# Editing a nanobody against a UPF0033 domain

The target, from a UPF0033 domain-containing protein of unclassified Desulfobacteraceae: MLQKNIHHLDIRGAIAPITFLQVNRAFREMKHGEILEIQGDDADTRQDIFQVMNMFHYQIVGIEDRKTFFRICLKKR

The starting nanobody: EVQLVESGGGTVQPGGSLRLSCEVSGTFFIILNSGWDRQAPGKQRELVATINGGGSTDYADSVKGRFAISRDKDKNTVYLEMNNLKPEDTAVYYCDVNVINPRTGGASNSWGQGTQVTVSS

Co-folded model of the target and the binder:
């Protein structure tokens, strides 16, 4: 079960405040130790993610950043 | 890139106190989240304490009421105040930070080499 502790959220094309709501809800409902993988498509969206994450306890466990997309893996602590 | 230096470890008697410090340095960084982990010989690394971007704290059950995490934003330093230390607190303690470069948006997780805490009767 490779995906048992990994949640996926694709927010490509989303803008605030939809971005904020999707990330907040996804992360809030996770259990400790679970990972959220977020895919997005621009730097403003990435900045929005970290603003949302200020209210949570987490560890950055993976980042892939390309010209047309990013993938960020966050572990809930 | 950032560098972390942990300090404040040492050997103390049971019931004693220590304050660990984690000084973060580098160019163009903001600390998003930070925490302390520990690892005893032959055991898995475990979360001890964490402080989020808003200053809210959380602790492992085994240290609640005895340990306090805090930070000084002006000094980019994270502290762990450890009181009423017990032999089971013996471990290497690691500071762990998530950082972002406000100029590029690049983010990363960094941790230090650790500082030894030994509680012996």
């Amino acid at each position: 079960m490779l995906q048992k502790n990994i949640h996926h959220l694709d927010i490509r094309g989303a803008i605030a405040p939809i971005t904020f709501l999707q990330v907040n809800r996804a992360f809030r409902e996770m259990k400790h130790g679970e990972i959220l993988e977020i895919q997005g498509d621009d730097a403003d969206t990435r900045q929005d993610i970290f603003q949302v994450m200020n209210m949570f306890h987490y560890q950055i466990v993976g980042i892939e950043d390309r010209k047309t997309f990013f993938r960020i893996c966050l572990k809930k602590r | 890139e950032v560098q972390l230096v942990e300090s404040g470890g040492g050997t103390v008697q049971p019931g004693g106190s220590l304050r660990l410090s984690c000084e973060v340095s580098g160019t163009f960084f903001i600390i998003l989240n930070s925490g302390w982990d520990r690892q005893a010989p032959g055991k898995q690394r475990e979360l001890v304490a964490t402080i989020n971007g808003g200053g809210s704290t959380d602790y492992a059950d085994s240290v609640k009421g005895r340990f306090a995490i805090s930070r000084d934003k002006d000094k980019n330093t994270v502290y762990l105040e450890m009181n009423n230390l017990k032999p089971e607190d013996t471990a290497v303690y690691y500071c762990d930070v998530n950082v972002i470069n406000p100029r590029t948006g690049g983010a990363s997780n960094s941790w230090g080499q650790g500082t030894q805490v030994t509680v012996s009767s």

The site spans target residues R46, F50, N54 and M55 in helices, Y58, Q59, I60 and I63 in strands, and H57 and R77 in loops. The nanobody meets it with all three CDR loops, while its framework residues D37 and L47 form a salt bridge and a packing contact, respectively, with R77.

Both chains are numbered sequentially, without an antibody numbering scheme, and edits always refer to the binder. Every structure and change in binding described here is computed, not measured. Each mutant is built on the current lead and compared with it.

## What do I30S, D58L and A107V do?

Binder I30 in CDR1 has no steady contact, D58 in CDR2 rests against target H57, and A107 in CDR3 touches target F50. The mutant scores above the starting design and becomes the current lead.

V107 now reaches target R46, F50, I60 and I63, L58 touches both H57 and R77, and S30 stays free. Valine probably fills this largely hydrophobic patch better than alanine, though the three edits share the credit.

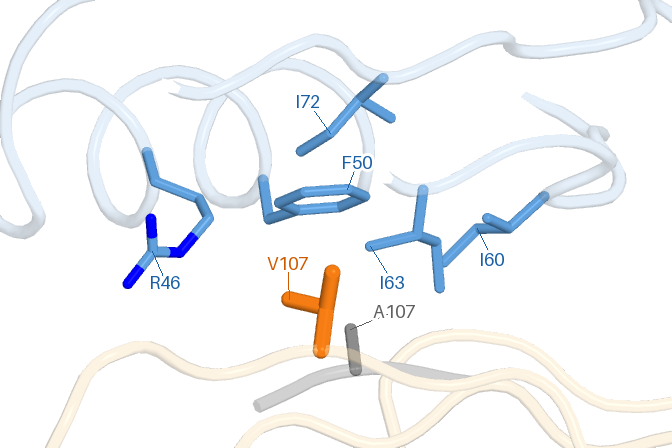
A107V beside target R46, F50, I60 and I63, with the old side chain gray, the new one orange and the target blue. These views use one predicted model apiece and draw its polar contacts as dashes; the text follows the consensus of the predictions, so the two can differ.

## How do N33H, D96N and N98D fare?

Binder N33 packs against target Y58 and hydrogen-bonds to its backbone. In CDR3, D96 only grazes target Q59 and R77, and N98 leans on I60. Predicted binding is improved, and all three edits carry forward.

H33 keeps the old contacts and adds target H57, while N96 settles against Q59. D98 lies along target Y58, Q59 and I60 and hydrogen-bonds to the I60 backbone. Moving the negative charge from 96 to 98 may give a closer fit to this strand.

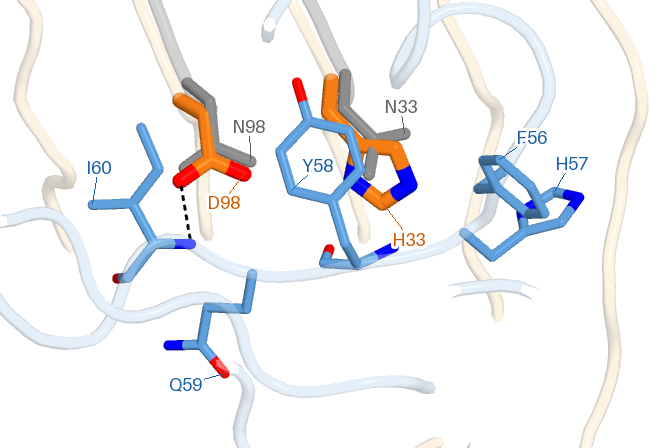
N33H and N98D beside target H57, Y58, Q59 and I60.

## What happens with T50S, T57A and N109G?

Binder T50 hydrogen-bonds to target H57, which T57 merely brushes, and N109 packs against target I60. This mutant ranks lower than the current lead.

S50 keeps the hydrogen bond and A57 stays peripheral, but G109 leaves I60, and binder D98 loses target Q59. Thinner packing along the strand is a plausible cause.

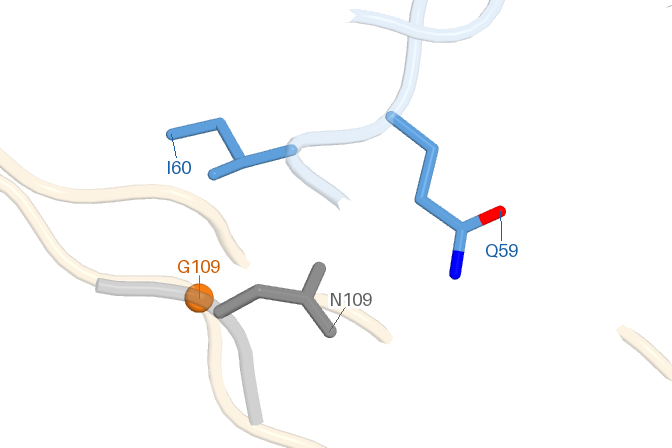
N109G beside target Q59 and I60.

## Where do L32F, T50S and S56K rank?

Binder L32 sits against target F50, T50 bonds to target H57, and S56 skims that same histidine. The mutant is expected to be a much weaker binder.

F32 and S50 keep their partners, and K56 makes only glancing contacts. Elsewhere, binder H33 loses target H57 and D98 loses Q59, so the larger side chains may shift how the loops sit.

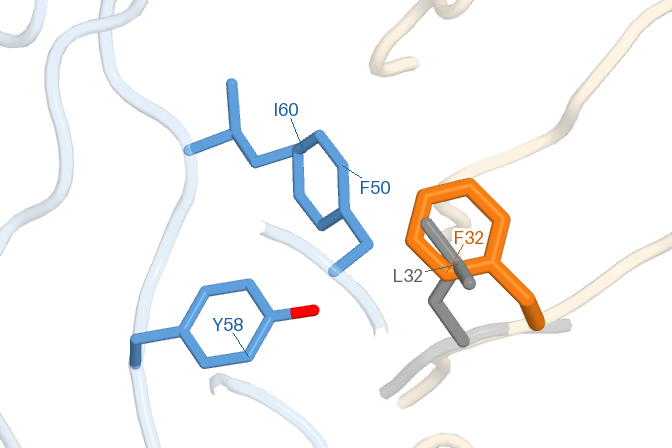
L32F beside target F50, Y58 and I60.

## What comes of L32G, G54E and T57Y?

Binder L32 touches target F50, G54 makes a backbone hydrogen bond with target N54, and T57 is barely involved. Predicted binding is essentially unchanged, and the current lead stays.

G32 gives up F50, and binder D98 loses its bond to the target I60 backbone. Meanwhile E54 keeps its backbone bond and adds packing against target N54 and M55, with Y57 still marginal. Gains and losses may cancel.

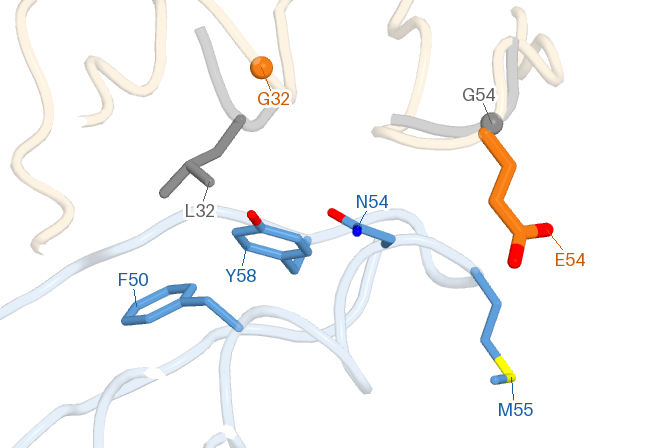
G54E and L32G beside target F50, N54, M55 and Y58.

## How do S56Y and D98N compare?

Binder S56 hardly reaches target H57, whereas D98 contacts target Y58, Q59 and I60. The pair is expected to reduce affinity.

Y56 gains nothing. N98 keeps only its packing against I60, and binder V107 loses that residue. Aspartate's charged carboxylate may accept the backbone hydrogen bond better than asparagine's amide.

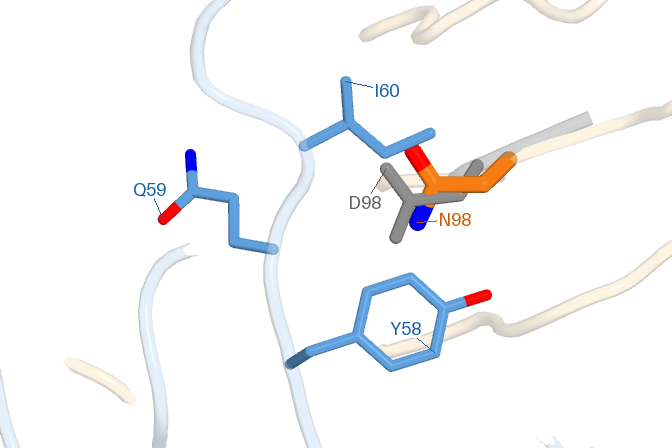
D98N beside target Y58, Q59 and I60.

## What if H33N, N96D and V107A restore starting residues?

Binder H33 spans target H57 and Y58, N96 touches Q59, and V107 sits among R46, F50, I60 and I63. The mutant scores below the current lead.

D96 hydrogen-bonds to target Q59, but N33 retains only Y58 and A107 only F50. The new bond apparently cannot make up for the lost packing.

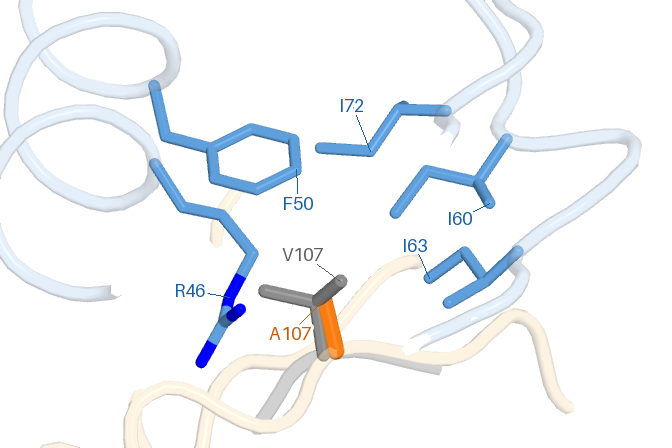
V107A beside target R46, F50, I60 and I63.

## What is the effect of H33N, L58K and D98N?

Binder H33 and D98 both hydrogen-bond to the target strand's backbone, and L58 lies against target H57 and R77. Predicted binding is reduced.

N33 and N98 each lose their backbone bond, which is the likely cost. K58 keeps both partners and bonds to the R77 backbone, although it also brings a positive charge close to that arginine.

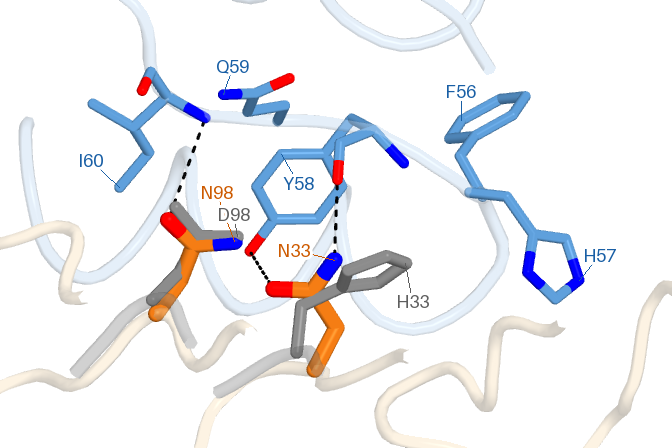
D98N and H33N beside target H57, Y58, Q59 and I60.

## How do H33N, L58V and N109H play out?

Binder H33 and L58 share target H57, also touching Y58 and R77 respectively, while N109 contacts I60. This combination ranks far lower.

N33 is left with one hydrogen bond to target Y58, the shorter V58 misses R77, and H109 trades I60 for Q59. New bonds from binder N52 and S56 to H57 seem not to offset losses across three loops.

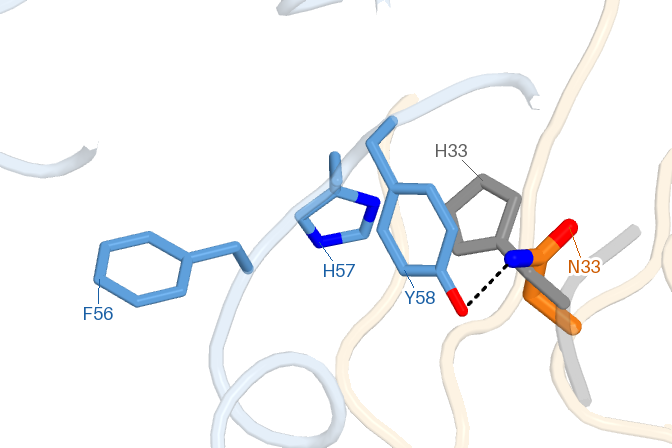
H33N beside target F56, H57 and Y58.

## What do T50Q, V107W and S108L change?

Binder T50 bonds to target H57, V107 occupies the patch around target F50, and S108 grazes I60 and I63. The edits are expected to reduce affinity sharply.

W107 reaches target I49, F70 and I72 but leaves R46 and I60, and L108 has no steady partner. Q50 gains a bond to the target Y58 backbone as binder H33 loses its own. The added bulk may displace contacts that matter more than the new ones.

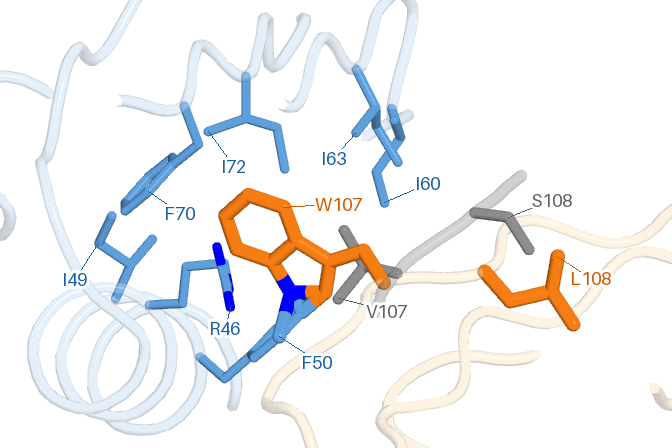
V107W and S108L beside target R46, I49, F50, I60, I63, F70 and I72.

## What about L32G with N96L?

Binder L32 packs against target F50, and N96 against target Q59. The mutant scores far below the current lead.

G32 loses contact, L96 only skims target Q59 and R77, and binder D98 loses its bond to the I60 backbone. Because L32G was tolerated in other company, either leucine suits this polar spot poorly or E54 was compensating earlier.

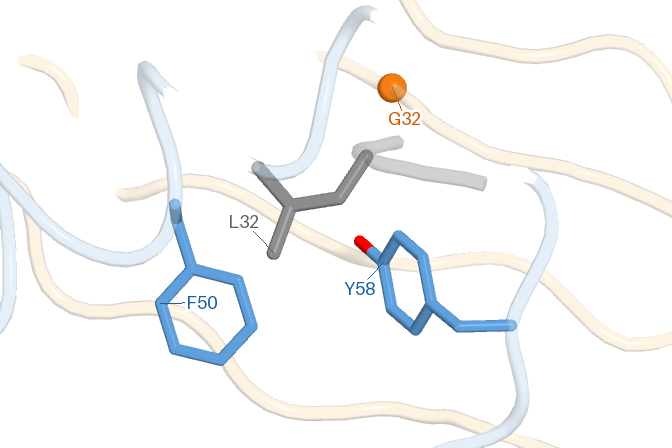
L32G beside target F50 and Y58.

## How do L32S, L58W and T104D perform?

Binder L32 contacts target F50, L58 bridges target H57 and R77, and T104 lightly touches R46. Predicted binding is greatly reduced.

The model finds no reliable placement for the nanobody, so contacts cannot explain the result or single out an edit.

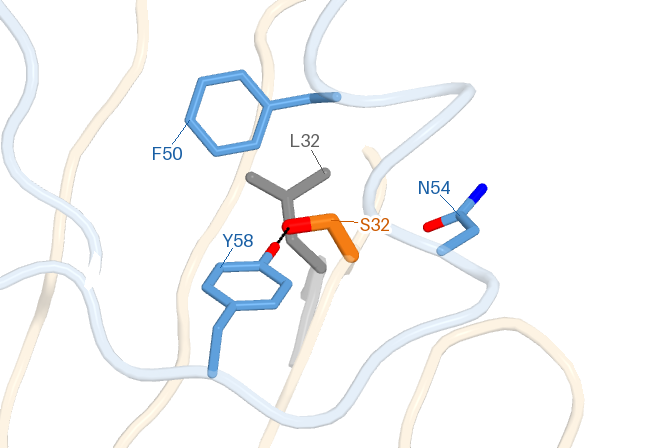
L32S with target F50, N54 and Y58.

## What follows from N52T, D98E and N109Q?

Binder N52 bonds to the target M55 backbone and touches H57, D98 bonds to the I60 backbone, and N109 packs against I60. A far weaker binder is predicted.

The binding position is too uncertain to read. Backbone hydrogen bonds demand precise geometry, so changing the reach of residues 52 and 98 could be responsible.

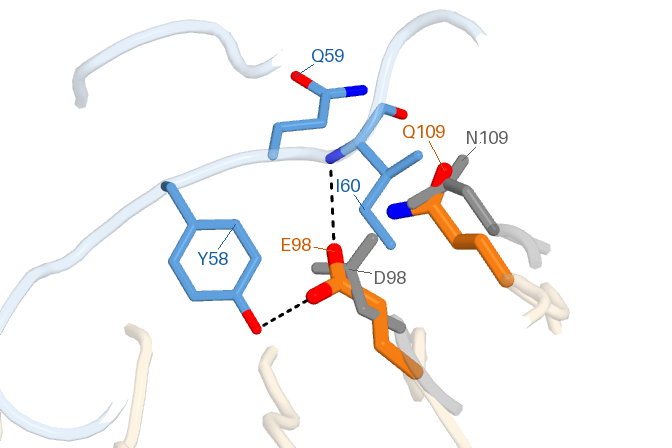
D98E and N109Q with target Y58, Q59 and I60.

## Where do G54Y and P102F land?

Binder G54 meets target N54 through a backbone hydrogen bond, and P102 in CDR3 has no steady partner. The pair is expected to enhance affinity, and the mutant becomes the current lead.

Y54 preserves the bond and packs against target N54 and M55, much as glutamate did. F102 remains free. The added packing is the visible explanation, though an effect of F102 on loop shape cannot be excluded.

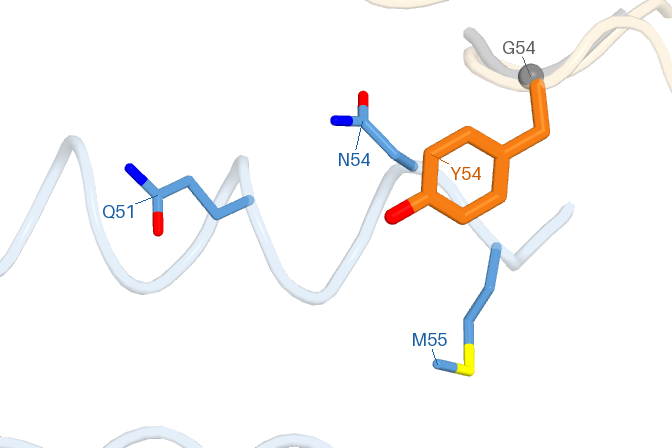
G54Y beside target Q51, N54 and M55.

## What do N96R and G105N bring?

In this lead, binder N96 only brushes target Q59, and the G105 backbone hydrogen-bonds to target R46. The mutant ranks much lower.

No dependable pose emerges. An arginine near target R77 might be repelled, or CDR3 might need glycine's flexibility, but both ideas are guesses.

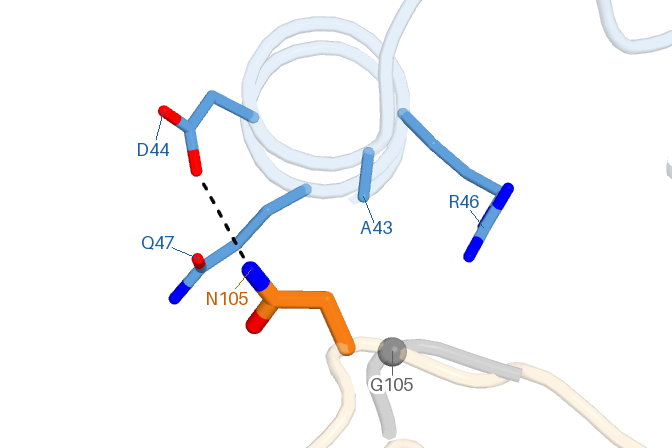
G105N with target A43, D44, R46 and Q47.

## Do I100Y and S108I matter?

Binder I100 has no steady contact, and S108 just skims target I60 and I63. Predicted binding falls steeply.

Neither new side chain does more than graze the target, yet binder D98 loses Q59 and its I60 backbone bond, and V107 loses I60. Larger residues here may reshape CDR3 and unseat their neighbors.

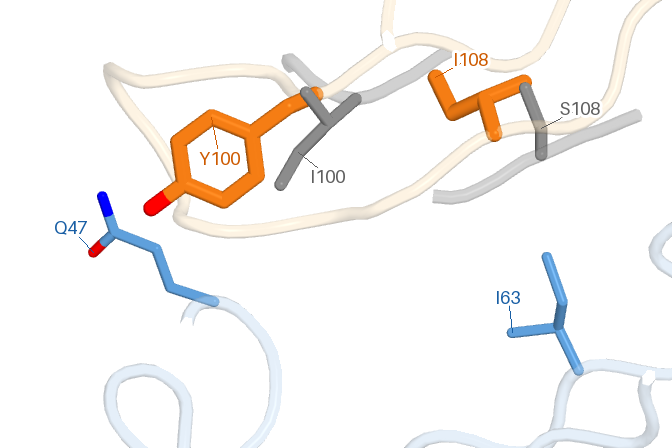
S108I and I100Y beside target Q47 and I63.

## How do G53L and I100L turn out?

Binder G53 forms a backbone hydrogen bond with target N54, while I100 has no regular partner. The mutant scores well below the current lead.

L100 stays free. L53 packs against target N54, but binder positions 53 and 54 both lose their backbone bonds to it. This turn probably needs a shape that glycine adopts more easily.

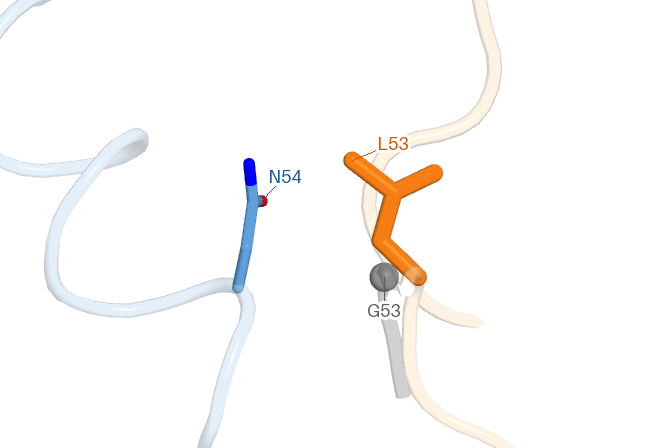
G53L beside target N54.

## What results from I51G, Y54F and G106L?

Binder I51 and G106 barely reach target H57 and R46, respectively, while Y54 bonds to target N54 and packs against it and M55. The mutant is expected to bind much more weakly.

F54 keeps the packing but loses the backbone bond, G51 stays marginal, and L106 touches target D65. Tyrosine's hydroxyl does not make that bond, so removing I51's support may have distorted CDR2.

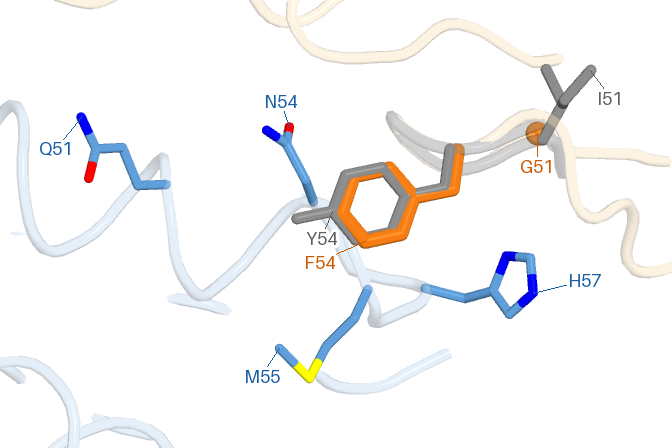
Y54F and I51G beside target Q51, N54, M55 and H57.

## The final design

The best design overall is the G54Y and P102F mutant, which also carries I30S, N33H, D58L, D96N, N98D and A107V. It ranks far higher than the start, with a confidently predicted interface.

Its sequence: EVQLVESGGGTVQPGGSLRLSCEVSGTFFSILHSGWDRQAPGKQRELVATINGYGSTLYADSVKGRFAISRDKDKNTVYLEMNNLKPEDTAVYYCNVDVINFRTGGVSNSWGQGTQVTVSS

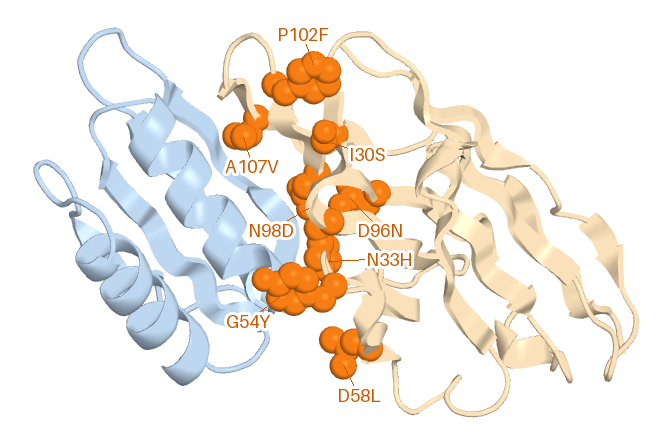
The final complex, with the target pale blue, the binder pale orange and side chains that differ from the start as orange spheres.

## What this target wants

The predictions favor a medium hydrophobic side chain, valine at binder 107, among target R46, F50, I60 and I63. Along the target's Y58 to I60 strand they favor backbone hydrogen bonds from binder H33 and D98, with asparagines at 96 and 109 alongside.

Around target N54 and M55, they favor binder N52, a glycine at 53 and a tyrosine at 54 that adds packing while keeping the backbone bond. Binder L58 covers target H57 and R77, supported by T50 and the framework salt bridge from D37.

They disfavor designs that shorten or lengthen these fitted residues, replace the glycines at 53, 105 or 106, or add bulk at 100, 107 and 108. Since every edit came with others, these preferences are inferences from combinations.